# Antibody variants against a bacterial PD(D/E)XK endonuclease domain-containing protein

Target sequence: MFARVPYADLNSRQRENYNFHKLAARMADYGFNCIRLTDDWQGADFIAVHVDGETFLKVQLKGRLVIDRKYLGKQIYVAFLHGDEAYLYDHDAFVRHLETNGLIGDASVTWHDKGFRSWPSPPAWAITYLQDYRISA

Starting heavy (HC) and light (LC) variable domains, each numbered sequentially: VH: EVQLVQSGAEVKKPGESLKISCKGSGYTFDYPWIGWVRQMPGKGLEWMGIIDPDDSYIRYSPSFQGQVTISADKSITTAYLQWSSLKASDTAMYYCARESIYAEGTLEYWGQGTLVTVSS VL: DIVMTQTPLSSPVTLGQPASISCRSSQSLLEPNGDTFLSWLQQRPGQPPRLLIYKVSSRASGVPDRFSGSGAGTDFTLKISRVEAEDVGVYYCMQTIKEPYTFGGGTKVEIK

Predicted complex (target, then binder):
């Protein structure tokens, strides 16, 4: 009785809700219960609580791979969907990886001046790193 | 297909307020940033600023900081450019543009422009 | 601010002949990861700008192969191998490595 609705037909708020539910369903297989937050709570989009009773993650849901100085030191995880894949990475660990591998650093004008980088489509070197942070369906 | 449709031309007097809009359509799953660009009559292009509609994070060119307000309403996929008090020097064509999915910051899709005329 | 200097300011060209536009940035547009933040825009008379080239040399969708971009670091070139009537307009280079994003002053291509 129910027809599929194309993602392109959803408005921005509906797409945000859609993305959250798709990601949360995958994270359930990893033992996480995802609790959506109000728009102004502590800068996180949702909290993921693990069945171990000890692990919980503050997660920002983004449309792409990002690094941002405003997340540094705040124990933020970033999640995004790209194609059929979902990724959930520790923001500060990813920044350290980029620094260690010379992909950002003192010579990176974007990082030092803008305080922000994003990759609308993840480059191949990022996909290599993100293999370990994939949330499989 | 990606389309950006801007609100129509405006004729205003100095001191009046104005809010112009840029409505996007044809997007897939991503949250591309919307930028605003000014072109004064017979002149080149000037970047005014950019907004991430997902969290309304905004970055302004220093030349426009405090002169305009950029905002967005993601529920209707619309970005806005707003003046609280127009000046004759604000007479220009204003474009919105959407970021490329291949190169951050690169403005790939452009609206048709909104001509703003401010005359005493 | 990064200054983008374009030459020539005007390029009158005979139909079917090549055109070449130079853009120089006051700072390197190259990031450590290999990305170079240089694009080229075309603005036909009475129209909004249109993206031609991104990341120095990559053609945007629907852009004919007579348009090519080259360069590195601070020196970049847009070439039109065989100018057609529809290529009349103003061409801008743009950098997006550092805010404020800045454009070159423009190069007017016209048929003589």
């Amino acid at each position: 009785m129910f027809a599929r609705v194309p993602y392109a037909d959803l408005n921005s708020r509906q797409r945000e809700n859609y993305n959250f539910h798709k990601l949360a369903a995958r994270m359930a297989d990893y033992g996480f219960n995802c609790i959506r937050l109000t728009d102004d709570w502590q800068g996180a989009d949702f909290i993921a609580v693990h069945v171990d009773g000890e692990t919980f993650l503050k997660v920002q849901l983004k449309g792409r791979l990002v690094i941002d100085r405003k997340y540094l030191g705040k124990q933020i995880y970033v999640a995004f969907l790209h194609g059929d894949e979902a990724y959930l990475y520790d923001h500060d660990a990813f920044v350290r990886h980029l620094e260690t591998n010379g992909l950002i650093g003192d010579a990176s004008v974007t990082w030092h001046d803008k305080g922000f980088r994003s990759w609308p489509s993840p480059p191949a070197w990022a996909i290599t790193y993100l293999q370990d942070y994939r949330i499989s369906a | 297909e990606v389309q950006l449709v801007q609100s129509g031309a405006e004729v205003k007097k100095p001191g009046e307020s104005l809010k112009i809009s840029c409505k996007g359509s044809g997007y897939t799953f991503d949250y591309p940033w919307i930028g605003w660009v000014r072109q004064m009559p017979g002149k080149g292009l000037e970047w005014m600023g950019i907004i991430d509609p997902d969290d309304s994070y905004i970055r302004y060119s220093p030349s426009f900081q405090g002169q305009v307000t950029i905002s967005a309403d993601k529920s209707i996929t619309t970005a806005y450019l707003q003046w609280s008090s127009l000046k004759a020097s604000d007479t220009a064509m204003y474009y919105c543009a959407r970021e490329s999915i291949y190169a951050e910051g690169t403005l790939e899709y452009w609206g048709q422009g909104t001509l703003v005329t401010v005359s005493s | 601010d990064i200054v983008m200097t374009q030459t020539p300011l005007s390029s009158p060209v005979t139909l079917g002949q090549p055109a070449s536009i130079s853009c120089r940035s006051s700072q390197s547009l190259l990031e450590p990861n290999g990305d170079t933040f240089l694009s080229w825009l075309q603005q036909r008379p009475g129209q909004p700008p249109r993206l031609l080239i991104y990341k120095v040399s990559s053609r945007a969708s629907g852009v004919p192969d007579r348009f090519s971009g080259s360069g590195a670091g601070t020196d970049f070139t847009l070439k039109i191998s065989r100018v057609e009537a529809e290529d009349v307009g103003v061409y801008y280079c743009m950098q997006t490595i550092k805010e404020p994003y800045t454009f070159g002053g423009g190069t007017k291509v016209e048929i003589k």

All structures and effects here come from comparing computed models, not from measurement.

## 1. HC p.Tyr31Glu

HC Tyr31 in CDR-H1 rests against target Gly63 and makes a backbone hydrogen bond to target Arg64. What does glutamate do here?

Prediction: The substitution is harmless but brings no gain, so the starting design remains the incumbent, the best so far. Both contacts persist, suggesting that neither needs the ring.

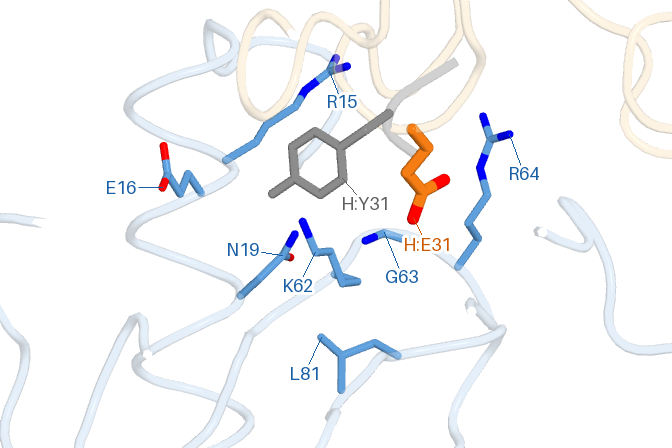
HC p.Tyr31Glu near target Gly63 and Arg64, with the old side chain gray, the new one orange and target residues blue. In every panel, a dashed line is a polar contact in that particular model; only those that persist from model to model count as bonds in the text.

## 2. HC p.Trp33Phe, HC p.Asp55Glu, LC p.Glu99Asp

HC Trp33 contacts target Phe116, HC Asp55 forms salt bridges with target Lys62 and Lys70, and LC Glu99 lies against target Lys114. How do three conservative substitutions fare together?

Prediction: They are harmful, and the incumbent stays. The antibody cannot be placed reliably. Each side chain keeps its character but changes size, so fit may matter, though no single substitution can be blamed.

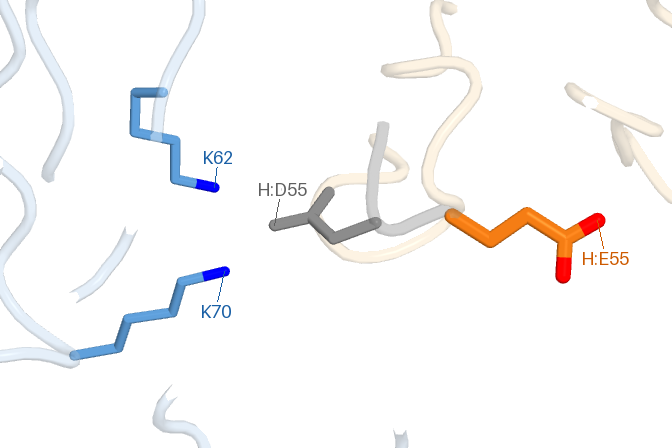
HC p.Asp55Glu, overlaid on the earlier pose, with target Lys62 and Lys70.

## 3. LC p.Lys98Arg

LC Lys98 in CDR-L3 lies against target Val109 and Asp113, both helical residues. Does arginine change anything?

Prediction: This exchange is harmless, leaving the incumbent in place. Arginine only grazes target Val109, so the lysine's packing probably contributes little.

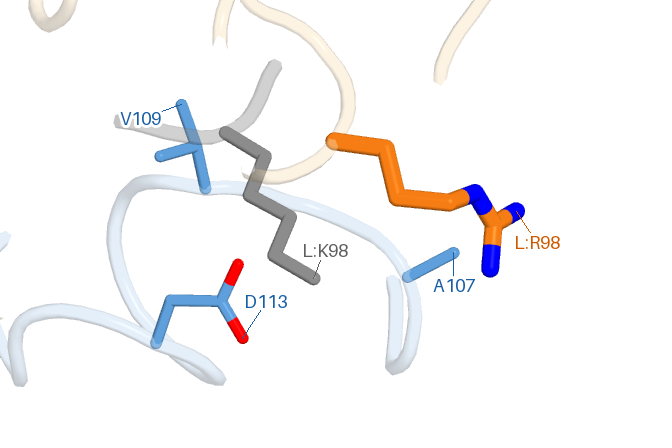
LC p.Lys98Arg with target Val109 and Asp113.

## 4. LC p.Ile97Phe

LC Ile97, also in CDR-L3, makes a hydrophobic contact with target Val109. What follows from phenylalanine?

Prediction: The variant is very harmful and is dropped. No dependable binding arrangement emerges. A larger, rigid ring may not fit against the target helix.

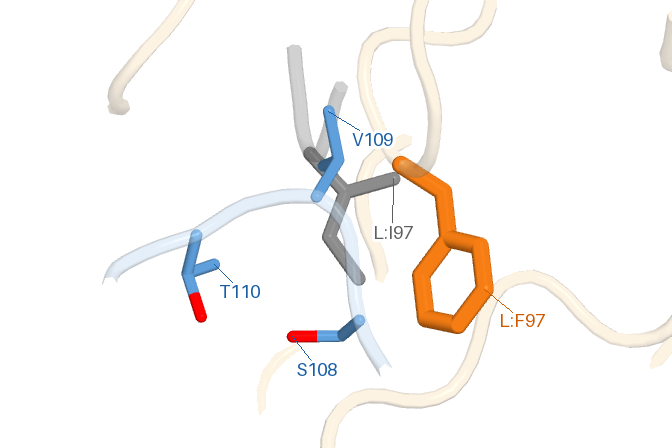
LC p.Ile97Phe with target Ser108, Val109 and Thr110.

## 5. LC p.Ile97Ser

What if small, polar serine replaces LC Ile97 against target Val109?

Prediction: Serine is also very harmful, and the complex is again uncertain. Taken with phenylalanine, this suggests a need for a medium-sized aliphatic side chain. Isoleucine stays.

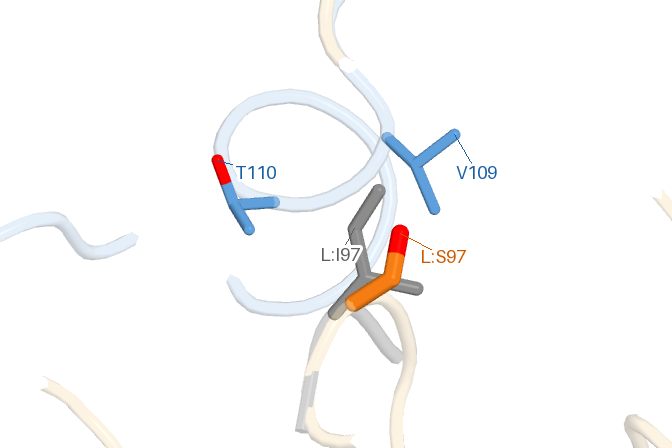
LC p.Ile97Ser, overlaid on the earlier pose, with target Val109 and Thr110.

## 6. HC p.Ile101Asp

HC Ile101 in CDR-H3 shares a backbone-to-backbone hydrogen bond with target Ser121. How does aspartate compare?

Prediction: It is helpful, and this variant becomes the incumbent. Aspartate loses that bond and only brushes target Arg64 and Pro120, while HC Arg59 gains packing against target Phe116. These contacts do not clearly explain the benefit.

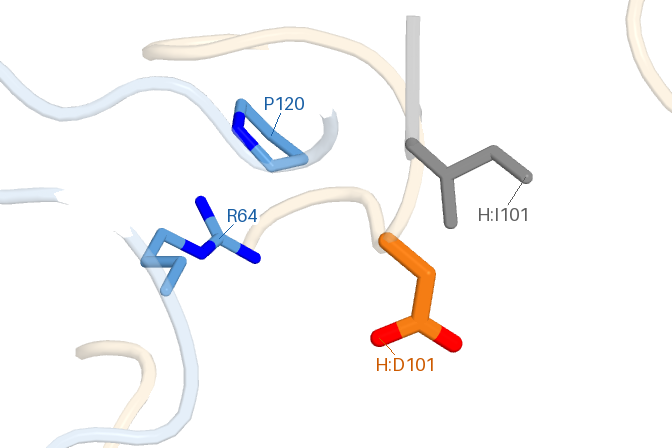
HC p.Ile101Asp with target Arg64 and Pro120.

## 7. HC p.Asp101Ala

HC Asp101 lightly touches target Arg64 and Pro120. What happens when alanine removes its charge?

Prediction: The effect is neutral, so aspartate is retained. Alanine makes a backbone hydrogen bond to target Arg64, HC Phe29 meets target Glu16 and Leu61, and the new HC Arg59 packing disappears. The earlier benefit may therefore reflect losing bulky isoleucine more than gaining charge.

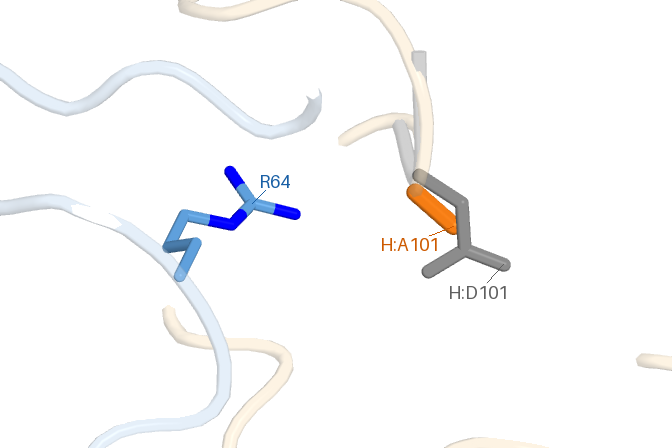
HC p.Asp101Ala with target Arg64.

## 8. HC p.Tyr31Asp, HC p.Arg59Val, HC p.Glu104Ile

In the incumbent, HC Tyr31 leans on target Arg64, and HC Arg59 contacts target Phe116 and the Lys114 backbone. HC Glu104 in CDR-H3 lies along a target strand, pairing with Arg117 and hydrogen bonding to the Ser118 backbone. What does replacing all three do?

Prediction: The combination is very harmful and is discarded, with no trustworthy model of the complex. Isoleucine cannot reproduce the glutamate's polar bonds, a plausible cause that this variant does not isolate.

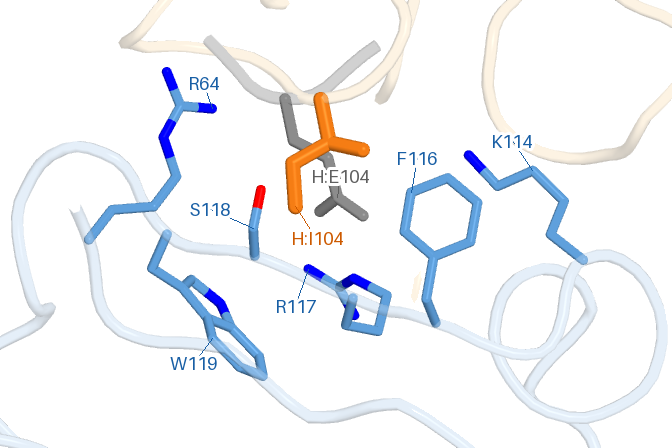
HC p.Glu104Ile, overlaid on the earlier pose, with target Lys114, Arg117 and Ser118.

## 9. HC p.Tyr31Phe

HC Tyr31 sits against target Arg64. Does its hydroxyl matter?

Prediction: Removing it is harmless, and the incumbent stands. Phenylalanine contacts target Ser12 instead, while HC Phe29 reaches target Glu16 and Leu61. This part of CDR-H1 appears adaptable.

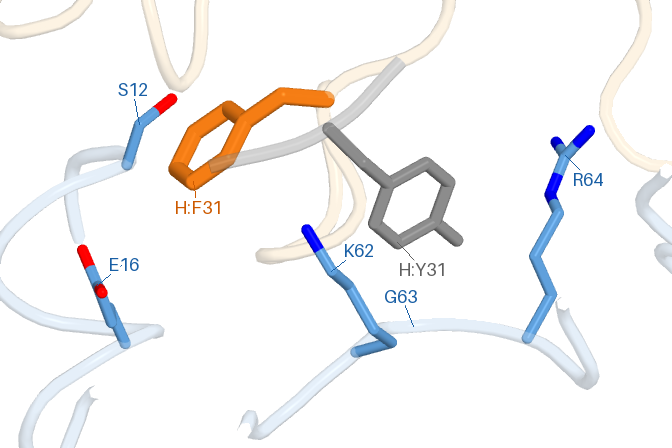
HC p.Tyr31Phe with target Ser12 and Arg64.

## 10. HC p.Glu99Gln

HC Glu99 in CDR-H3 forms a salt bridge with Arg64 in a target loop. How does similarly sized glutamine fare?

Prediction: It is very harmful, so glutamate stays. The antibody's placement becomes uncertain. Because glutamine preserves shape but removes charge, the salt bridge probably matters.

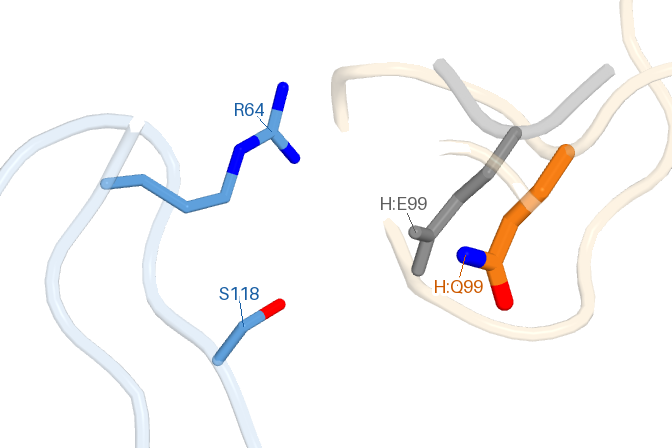
HC p.Glu99Gln with target Arg64 and Ser118.

## 11. HC p.Ser100Gln

Neighboring HC Ser100 makes a backbone hydrogen bond to target Arg64. What does a longer side chain do?

Prediction: The substitution is harmful and is not kept. Glutamine finds no stable partner, HC Glu99 loses its bridge to target Arg64, and LC Glu99 approaches like-charged target Asp113. Extra bulk may disturb CDR-H3, outweighing new packing by HC Phe29.

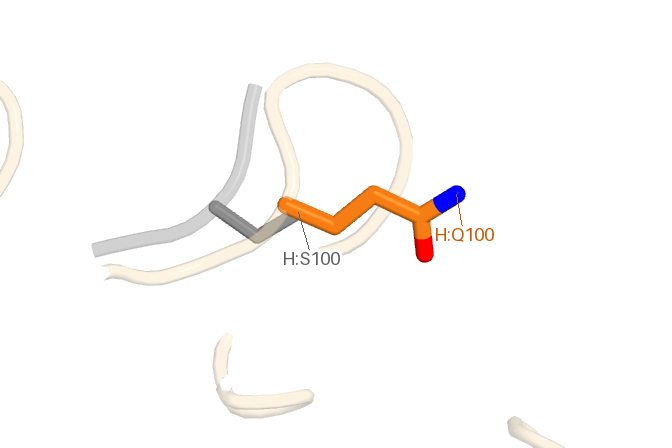
Close-up of HC p.Ser100Gln.

## 12. LC p.Asn33Asp

LC Asn33 in CDR-L1 rests on target Leu103. What comes of adding negative charge with little change in shape?

Prediction: This is very helpful, giving a new incumbent. Aspartate keeps that contact, forms a salt bridge with target Arg117, hydrogen bonds to target Trp119 and packs against target Trp125. HC Glu104 also gains a bridge to target Lys114. A carboxylate likely suits this site because arginine and tryptophan both donate hydrogen bonds, and arginine supplies the opposite charge.

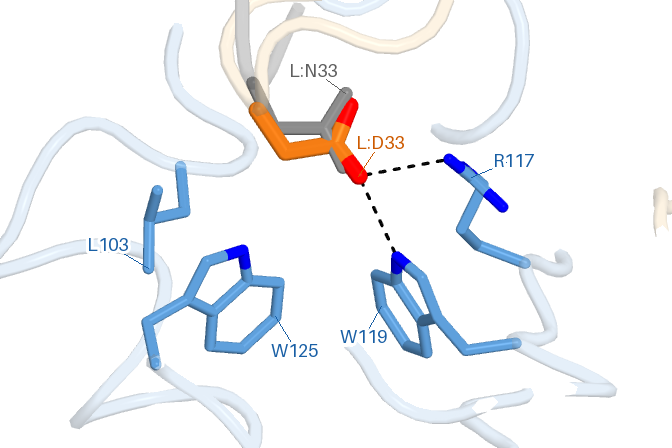
LC p.Asn33Asp with target Leu103, Arg117, Trp119 and Trp125.

## 13. HC p.Tyr27Phe, HC p.Pro32Trp, HC p.Asp54Ser

In CDR-H1, HC Tyr27 makes a backbone hydrogen bond to target Ser12, and HC Pro32 skims target Arg64. In CDR-H2, HC Asp54 pairs with target Lys62 but lies near like-charged target Asp45. What is the joint effect of these substitutions?

Prediction: The set is helpful, and all three enter the incumbent. Tryptophan packs against target Arg64 and Pro120, phenylalanine grazes target Ser12 and Arg15, and serine has no lasting contact. Added packing or reduced repulsion could outweigh the lost polar bonds, including that of HC Ser100, but individual contributions are unresolved.

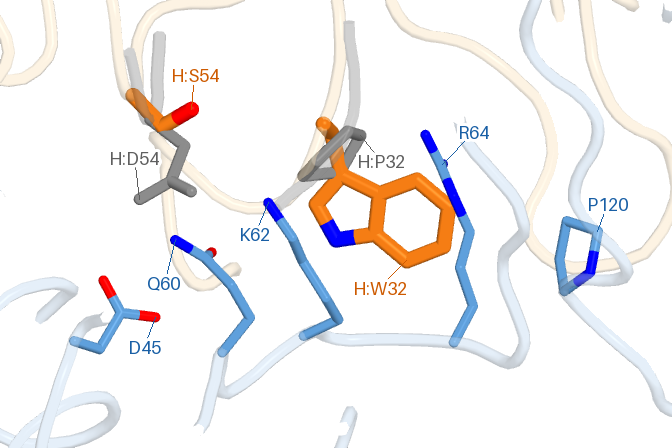
HC p.Asp54Ser and HC p.Pro32Trp with target Asp45, Lys62, Arg64 and Pro120.

## 14. HC p.Thr28Ser

HC Thr28 in CDR-H1 sits against Glu16 in a target helix. What does removing its methyl group do?

Prediction: The change is harmful, so threonine remains. Serine hydrogen bonds to target Tyr7 instead, and HC Glu104 loses its packing against target Phe116. The new bond apparently does not repay the lost packing.

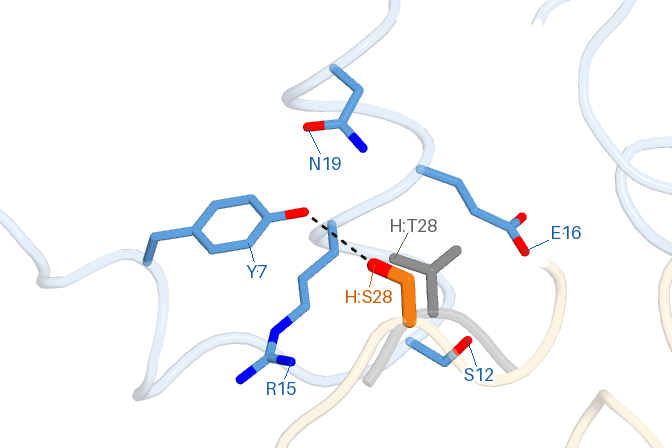
HC p.Thr28Ser with target Tyr7 and Glu16.

## 15. HC p.Asp55Tyr, HC p.Glu99Lys, LC p.Tyr101Asp

HC Asp55 pairs with target Lys70, HC Glu99 pairs with target Arg64, and LC Tyr101 both packs against and hydrogen bonds to target Lys114. How does this redistribution of charge fare?

Prediction: It is harmful, and the incumbent holds. The new tyrosine contacts target Gln60, Lys70 and Tyr71, but lysine sits near like-charged target Lys114, which aspartate scarcely reaches. HC Glu104 loses its bridges to target Lys114 and Arg117. Disrupted charge pairing is a likely cause, though the substitutions' effects cannot be separated.

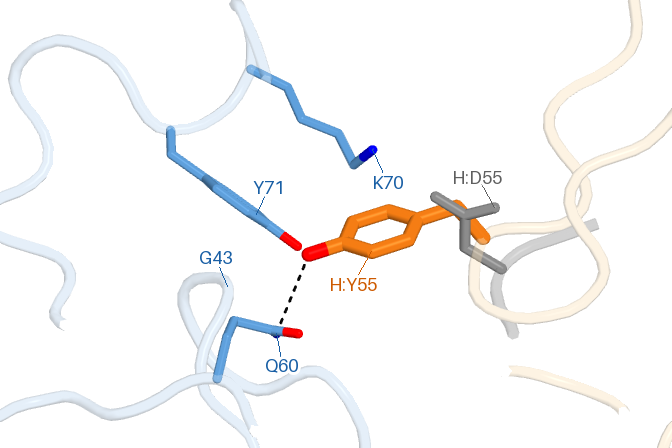
HC p.Asp55Tyr with target Gln60, Lys70 and Tyr71.

## 16. HC p.Phe27Trp

HC Phe27 makes glancing contact with target Ser12 and Arg15. Does a larger ring make a difference?

Prediction: Tryptophan is harmless but does not displace the incumbent. Its contacts remain just as light, while HC Tyr31 gains a backbone hydrogen bond to target Arg64. The position seems peripheral.

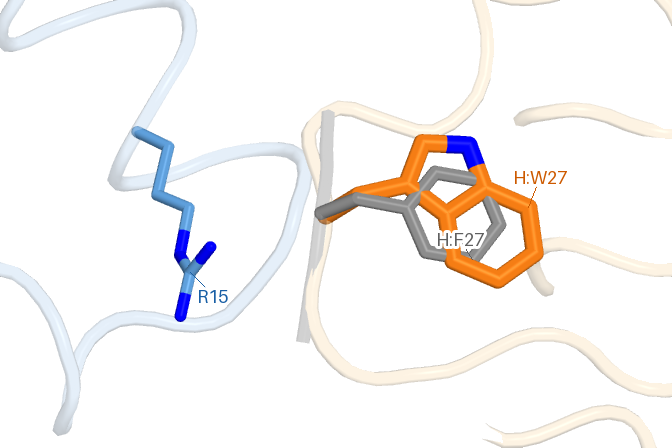
HC p.Phe27Trp with target Arg15.

## What the predictions favor

The best design is variant 13, predicted to be far better than the start. It carries HC p.Tyr27Phe, p.Pro32Trp, p.Asp54Ser and p.Ile101Asp, together with LC p.Asn33Asp.

Its sequence: VH: EVQLVQSGAEVKKPGESLKISCKGSGFTFDYWWIGWVRQMPGKGLEWMGIIDPSDSYIRYSPSFQGQVTISADKSITTAYLQWSSLKASDTAMYYCARESDYAEGTLEYWGQGTLVTVSS VL: DIVMTQTPLSSPVTLGQPASISCRSSQSLLEPDGDTFLSWLQQRPGQPPRLLIYKVSSRASGVPDRFSGSGAGTDFTLKISRVEAEDVGVYYCMQTIKEPYTFGGGTKVEIK

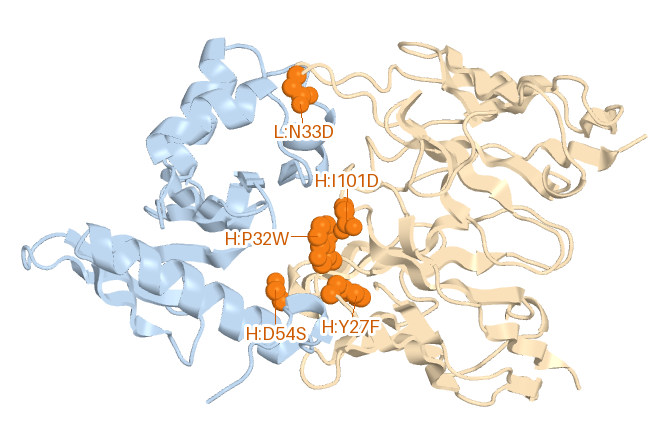
The final complex, with the target pale blue, the antibody pale orange and side chains that differ from the start as orange spheres.

The predictions favor acidic side chains facing the target's basic residues, most clearly LC Asp33 at target Arg117 and HC Glu99 at target Arg64. HC Glu104 and HC Asp55 fit this pattern, though they are changed only in combinations.

Packing favors medium-sized, aliphatic LC Ile97 against target Val109 and HC Thr28 against target Glu16. Aromatic HC Trp32, HC Trp33 and LC Tyr101 cover target Pro120, Phe116 and Lys114 respectively, with their separate contributions untested. Small residues are preferred at HC 100 and 101, while HC 27, HC 31 and LC 98 allow some variation.

The changes to avoid are neutralizing HC Glu99, lengthening HC Ser100, trimming HC Thr28, and placing a bulky ring or a small polar group at LC 97.